Substitutions in a minibinder against a Salinimicrobium lipocalin-like domain-containing protein

Target sequence: MKKLILLLVLAIVSTACHQQSDEEKINNLNGYWEIKKAELPEGITKEFKFSELVDYIQVENGEGFRMKVRPQLGGSFITSKDRENFEAKVENDSINLYYTTPYNSWKETVISSEENELKVINPRGIIYTYKRFTPYSTDYGQED

Starting binder sequence: DFIDGLEEIVEAKAIELLRKMPGMSKADKIKQIYKTFNEENDDGYFKISYEAAEKLYEKYKAKAEQ

Here is the predicted structure of the unmutated complex.
């Protein structure tokens, strides 16, 4: 009796130390992302200024897509016609995004997926860092 | 990737810069690569170490002579 209760308490404590689940990381992919940085191999970094396009990600039940969108005053977006469909898989404690288009297939591995920051790495070793983008809003441009 | 062709942009920038410096020493070419890559432009800038500039020189010097 006492040993079983101790084991249950230890299991609860171990679970409580976990800060972010894979499900939370995948759910955090949803939304709008502005590219901030690309770190290429061998110490080469591209830092981005303002970009007119942001990336929109939608994922549900491990299936999703990514597309470029143009933010507008008032909070709307002009969408592109092209979607990059993906499947999110948890593999060896990593979240892998497997993209497929009519022209290509590639993988990106999630390094971090927080509320306001997304980092991914591709097979060529390029690390992309994104900051969450909030739709524009002004006193006059409320989203319809 | 969200930003296509970054590797190609780096290659093209390095080759173009090297082709503009046919009479300069290796050391001066590397210094110029380091300075030019770290300059700010309209869409941002590359940030590279001096070691990265040396690697760009070695990687692209032959192709720049074509």
């Amino acid at each position: 009796m006492k040993k079983l209760i101790l084991l249950l308490v230890l299991a609860i404590v171990s679970t409580a130390c976990h800060q972010q689940s894979d499900e939370e990381k995948i759910n955090n992919l949803n939304g709008y992302w502005e590219i901030k940085k690309a770190e290429l191999p061998e110490g080469i970094t591209k830092e981005f200024k303002f970009s007119e396009l942001v990336d929109y990600i939608q994922v549900e039940n491990g299936e999703g897509f990514r597309m470029k969108v143009r933010p507008q005053l008032g909070g709307s977006f002009i969408t592109s016609k092209d979607r990059e469909n993906f499947e999110a898989k948890v593999e060896n404690d990593s979240i892998n995004l497997y993209y497929t288009t009519p022209y290509n297939s590639w993988k990106e591995t999630v390094i971090s997926s927080e509320e306001n920051e997304l980092k991914v790495i591709n097979p060529r070793g390029i690390i992309y860092t994104y900051k969450r983008f909030t739709p524009y809003s002004t006193d006059y441009g409320q989203e319809d | 990737d969200f930003i296509d062709g970054l590797e190609e942009i780096v290659e093209a920038k390095a080759i173009e810069l090297l082709r503009k410096m046919p009479g300069m020493s290796k050391a001066d070419k590397i210094k110029q690569i380091y300075k030019t890559f770290n300059e700010e432009n309209d869409d941002g800038y590359f940030k590279i170490s001096y070691e990265a500039a040396e690697k760009l020189y070695e990687k692209y010097k032959a192709k720049a002579e074509q």

All structures and outcomes here were computed rather than measured, with each design judged at its predicted interface.

Step 1. D1S+V10I left predicted binding about level with the starting design, which remained the reference. Binder D1 had formed a salt bridge with target R124, hydrogen-bonded to N122 and packed on Y128, while S1 only grazed R66. Removing a negative charge near target E108 may have offset those losses. In the binder's first helix, I10 brushed target L40 and I44, where V10 had packed on I44.

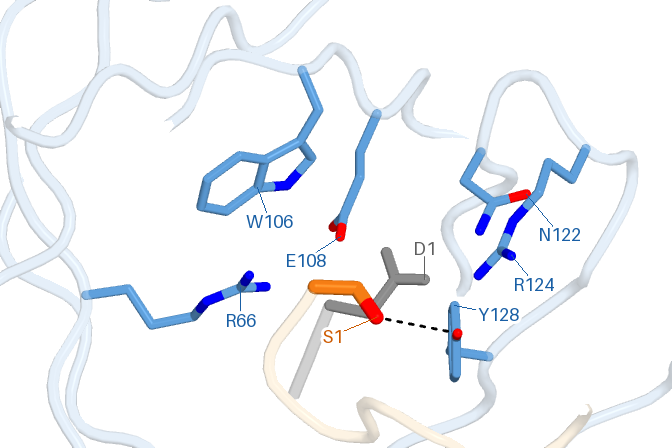
Binder D1S with target R66, E108, N122, R124 and Y128, showing the old side chain gray, the new one orange and target residues blue. These views use one predicted model apiece and draw its polar contacts as dashes; the discussion ignores those that don't recur across predictions.

Step 2. L6N+E40N ranked far worse. Binder L6 had rested on target L40, and binder E40 had paired with target K49. The variant could not be placed reliably, so the loss of a hydrophobic contact and a salt bridge is only an inferred cause.

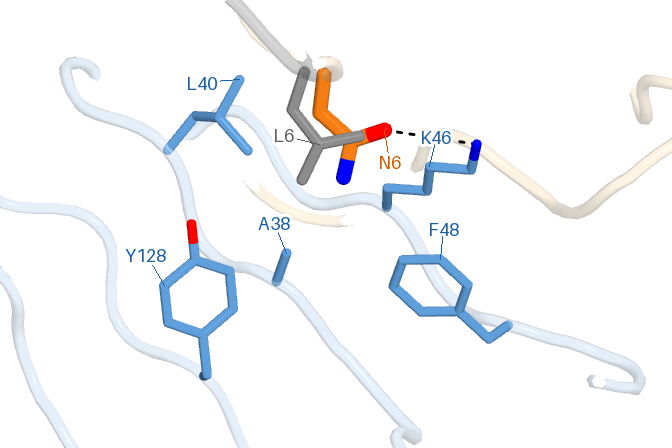
Binder L6N with target A38, L40, K46 and F48.

Step 3. D1E+V10P gave a poorer predicted binder. Binder E1 lost the aspartate's contacts and only skimmed target E84 and N104. Binder P10 packed on target L40 and I44, but proline lacks a backbone amide hydrogen and may have disturbed the helix here.

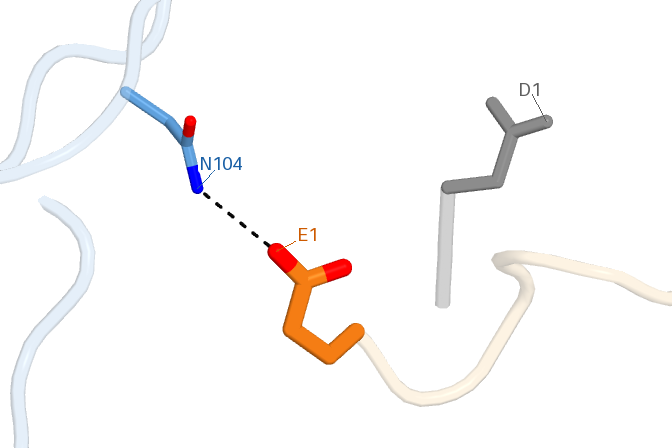
Binder D1E near target N104, with the old binder laid onto the new pose.

Step 4. With F2M+F46H, predicted affinity was lower. Binder F2 had packed on target D55 and Y130, and F46, in the binder's strand, on target I44 and K46. No dependable pose emerged, and the loss of either phenyl ring could have been responsible.

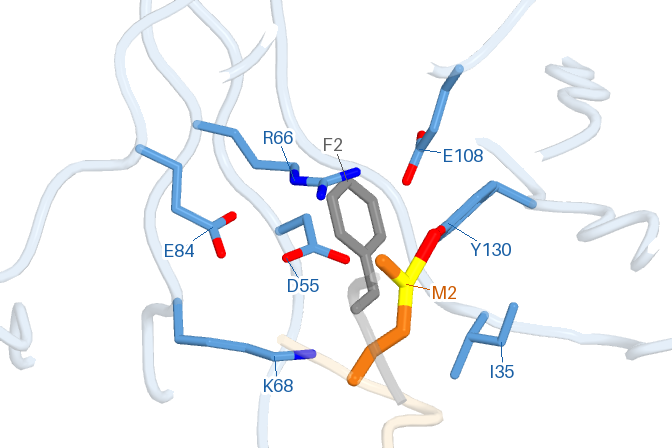
Binder F2M with target I35, D55, K68 and Y130.

Step 5. D1E+N41P ranked about the same as the reference. Binder E1 sat near the like-charged target E84, and loop residue P41 lost the backbone hydrogen bond to target K49. Binder Y45 gained a hydrogen bond and K47 a salt bridge, both with target E47, perhaps compensating.

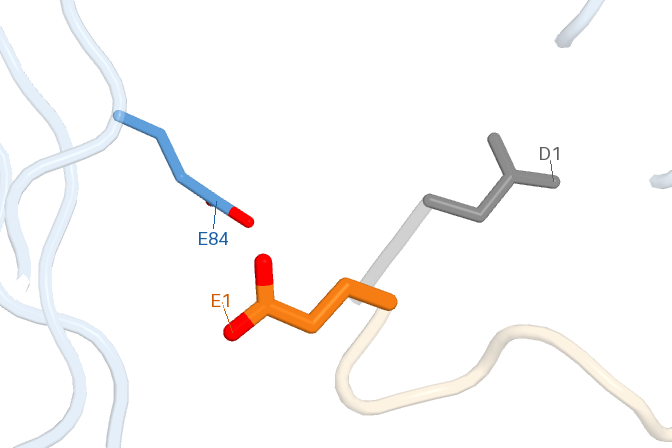
Binder D1E near target E84, with the old binder superimposed on the new pose.

Step 6. E7A+Y45R made little difference to predicted binding. In the first helix, binder A7 gave up the glutamate's salt bridge to target R124 and its packing on I126. Binder R45 kept the backbone pairing with target E47 and added a salt bridge to it, possibly an even trade.

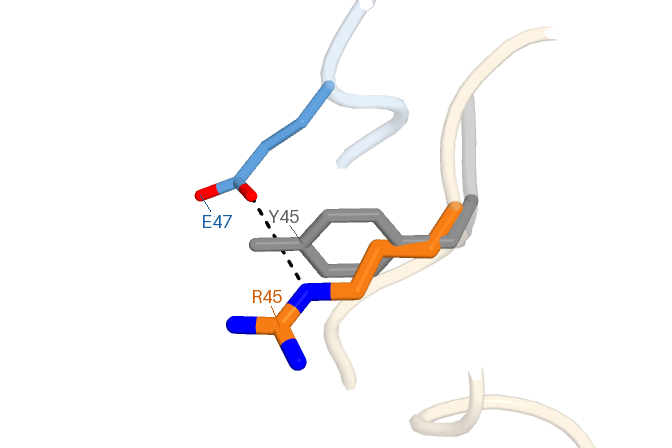
Binder Y45R with target E47.

Step 7. Predicted binding was far weaker with L6F+G44L. Binder L6 had packed on target L40, while loop residue G44 had lain lightly against target K46, E47 and K49. The variant's placement was uncertain. Either larger side chain may have crowded the interface, or the loop may have needed glycine's flexibility.

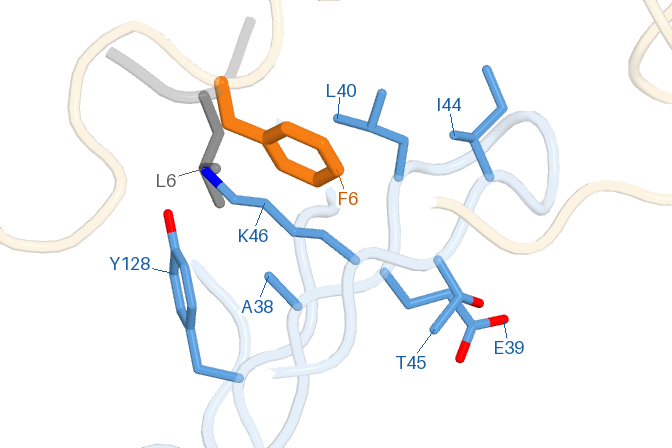
Binder L6F with target L40, I44, K46 and Y128.

Step 8. E7S+F46N produced a much poorer predicted binder. No reliable pose showed what replaced binder E7's salt bridge to target R124 or binder F46's packing on target I44 and K46. Since that bridge had been expendable in step 6, the lost ring was the likelier cause.

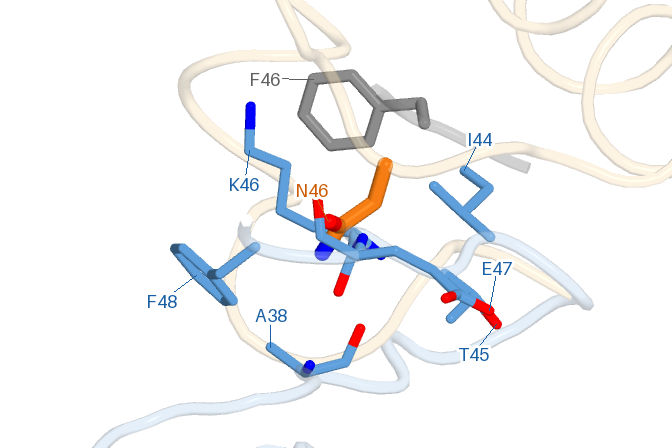
Binder F46N with target I44 and K46, the variant laid onto the earlier design's pose.

Step 9. D43E+K55R left predicted affinity essentially unchanged. Binder E43 lost the loop's salt bridge to target K46 and its backbone hydrogen bond with K49. In the third helix, binder R55 added a salt bridge to target E42 and a hydrogen bond to its backbone, which may have balanced the loss.

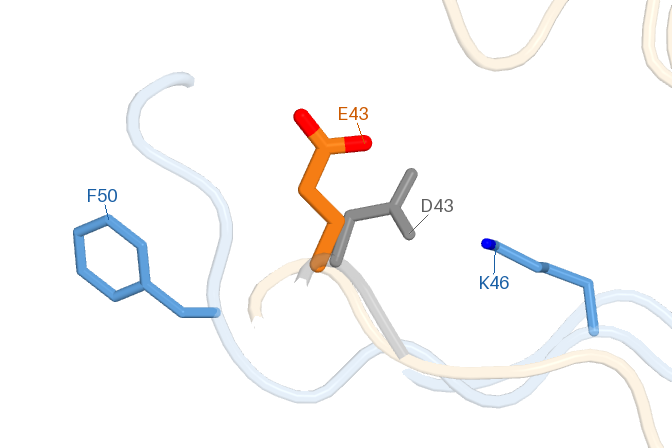
Binder D43E with target K46 and F50.

Step 10. D1Q+K47E ranked roughly level with the reference. Binder Q1 exchanged the aspartate's contacts for packing on target E84. Binder E47 brought a like charge near target E47 but kept its backbone hydrogen bond with target T45, which may have mattered more than the charge.

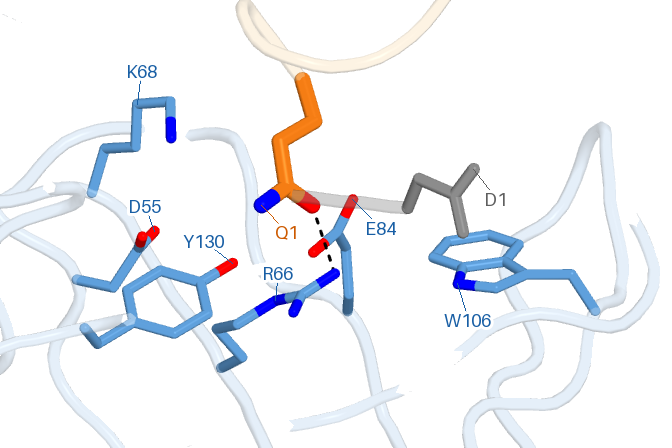
Binder D1Q with target R66, K68 and E84, the old binder laid onto the new pose.

Step 11. G44F+F46M gave far lower predicted affinity. The binder lost both the glycine beside target K46, E47 and K49 and the ring covering target I44 and K46. The complex could not be modelled with confidence, and either substitution could have done the damage.

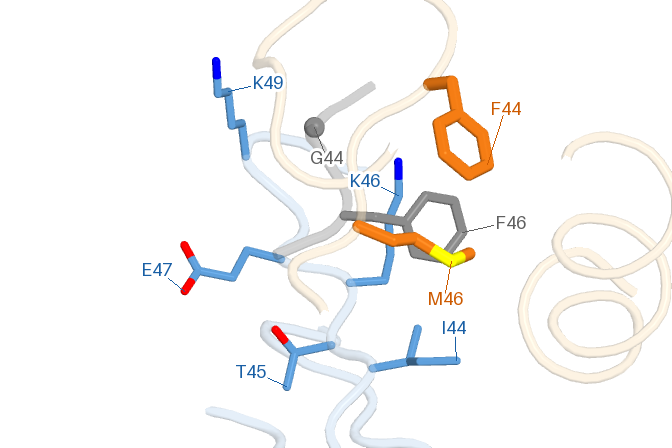
Binder G44F+F46M with target I44, K46, E47 and K49.

Step 12. E7L+K47R ranked better and became the reference. Binder L7 still packed on target R124 and I126 and also reached L40, suggesting that this patch suited a nonpolar side chain, while binder E8 took over the salt bridge to R124. Binder R47 kept the backbone bond with target T45 and packed on target E47, to which binder Y45 gained a hydrogen bond. Neither substitution was tested alone.

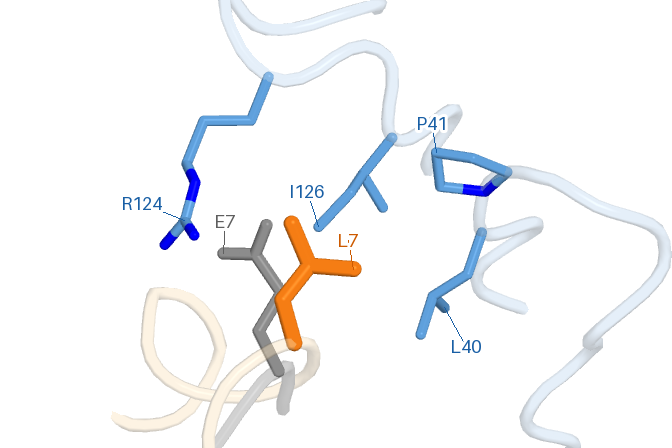
Binder E7L with target L40, P41, R124 and I126.

Step 13. F46S+R47G made predicted binding much weaker than for the new reference. It removed the binder side chains that had packed on target I44, K46 and E47, and no trustworthy pose remained. Glycine may also have loosened the binder's strand.

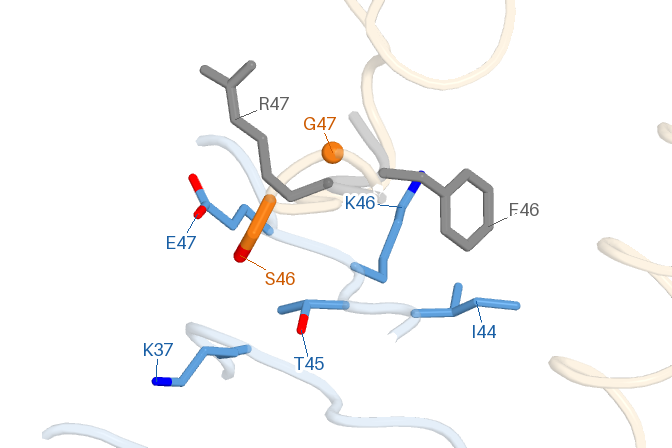
Binder F46S+R47G with target I44, T45, K46 and E47, the variant laid onto the earlier design's pose.

Step 14. F2Y+F46L ranked worse. Binder Y2 kept its packing on target I35, F48 and K68, added Y128 and Y130, and hydrogen-bonded to D55. However, binder L46 left target I44 and only grazed T45 and K46, while binder L7 lost its packing on target R124 and I126 and binder E8 its salt bridge. These losses apparently outweighed the gains.

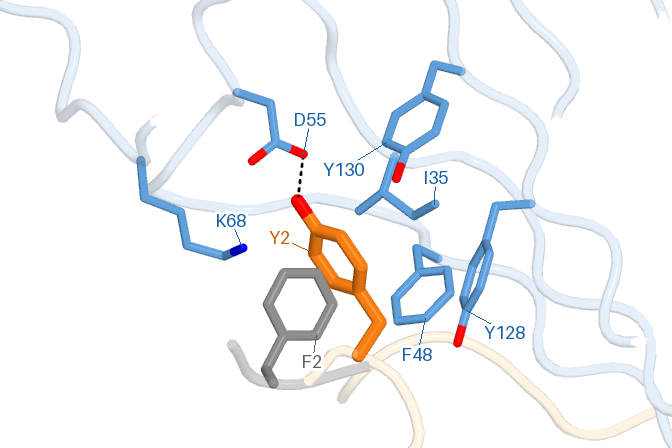
Binder F2Y with target I35, F48, D55, K68, Y128 and Y130.

Step 15. I3L+Y45I yielded a better predicted binder, and both substitutions were carried forward. In the first helix, binder L3 retained the packing and backbone hydrogen bond with target Y128 and added I35 and F48. Binder I45 lost tyrosine's side-chain hydrogen bond to target E47 but kept the packing and backbone pairing. Fuller hydrophobic contact, isoleucine's preference for strands, or both may have helped.

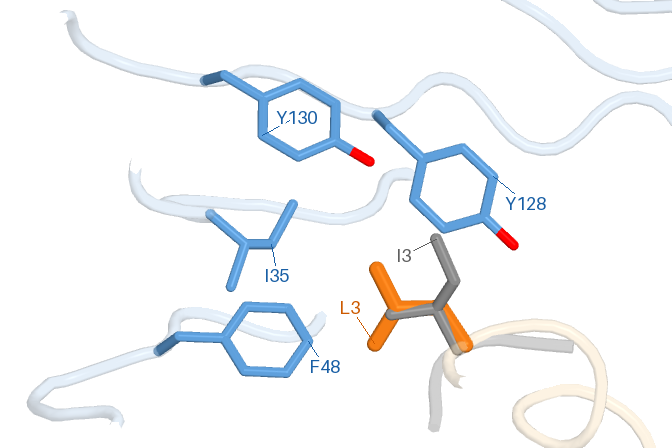
Binder I3L with target I35, F48, Y128 and Y130.

Step 16. With L7P+N41D, predicted affinity was higher, and this design became the reference. Binder N41 had by then only brushed target K46, whereas D41 formed a salt bridge with it and a backbone hydrogen bond to K49. Binder P7 packed on target L40, R124 and I126, as leucine had. The contacts pointed to the aspartate, though its effect was not isolated.

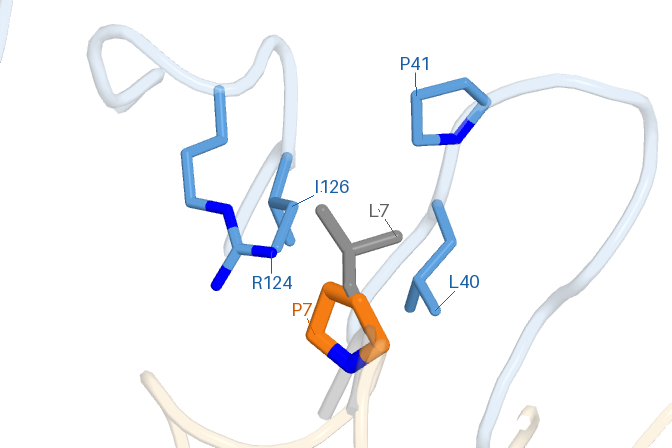
Binder L7P with target L40, P41, R124 and I126.

The best design was that of step 16, which carried I3L+E7P+N41D+Y45I+K47R and ranked far better than the start.

Final binder sequence: DFLDGLPEIVEAKAIELLRKMPGMSKADKIKQIYKTFNEEDDDGIFRISYEAAEKLYEKYKAKAEQ

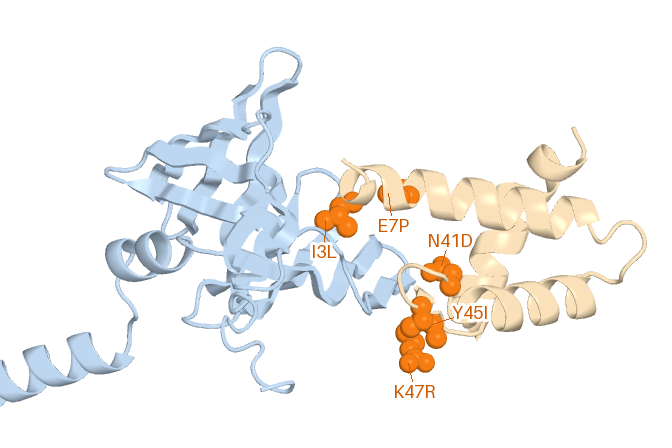
The final complex, with the target pale blue, the binder pale orange and side chains that differ from the start as orange spheres.

The predictions favored a binder strand whose positions 45 and 47 paired through the backbone with target E47 and T45, with isoleucine and arginine there in the best design. Between them, binder F46 covered target I44 and K46, and binder V10, I48 and L56 also packed on I44. The first helix did best with nonpolar side chains: F2 and L3 at the patch formed by target I35, F48 and Y128, L6 on target L40, and leucine or proline at position 7 against target L40, R124 and I126. Acidic binder residues at 8, 40 and 41 complemented target R124, K49 and K46, respectively, while binder position 1 tolerated several polar residues.

The predictions disfavored every variant that replaced binder F46 or L6, put a bulky residue at G44 or placed proline at position 10. Because substitutions always came in pairs, these position-by-position preferences remain inferences, with the case for keeping F46 the best supported.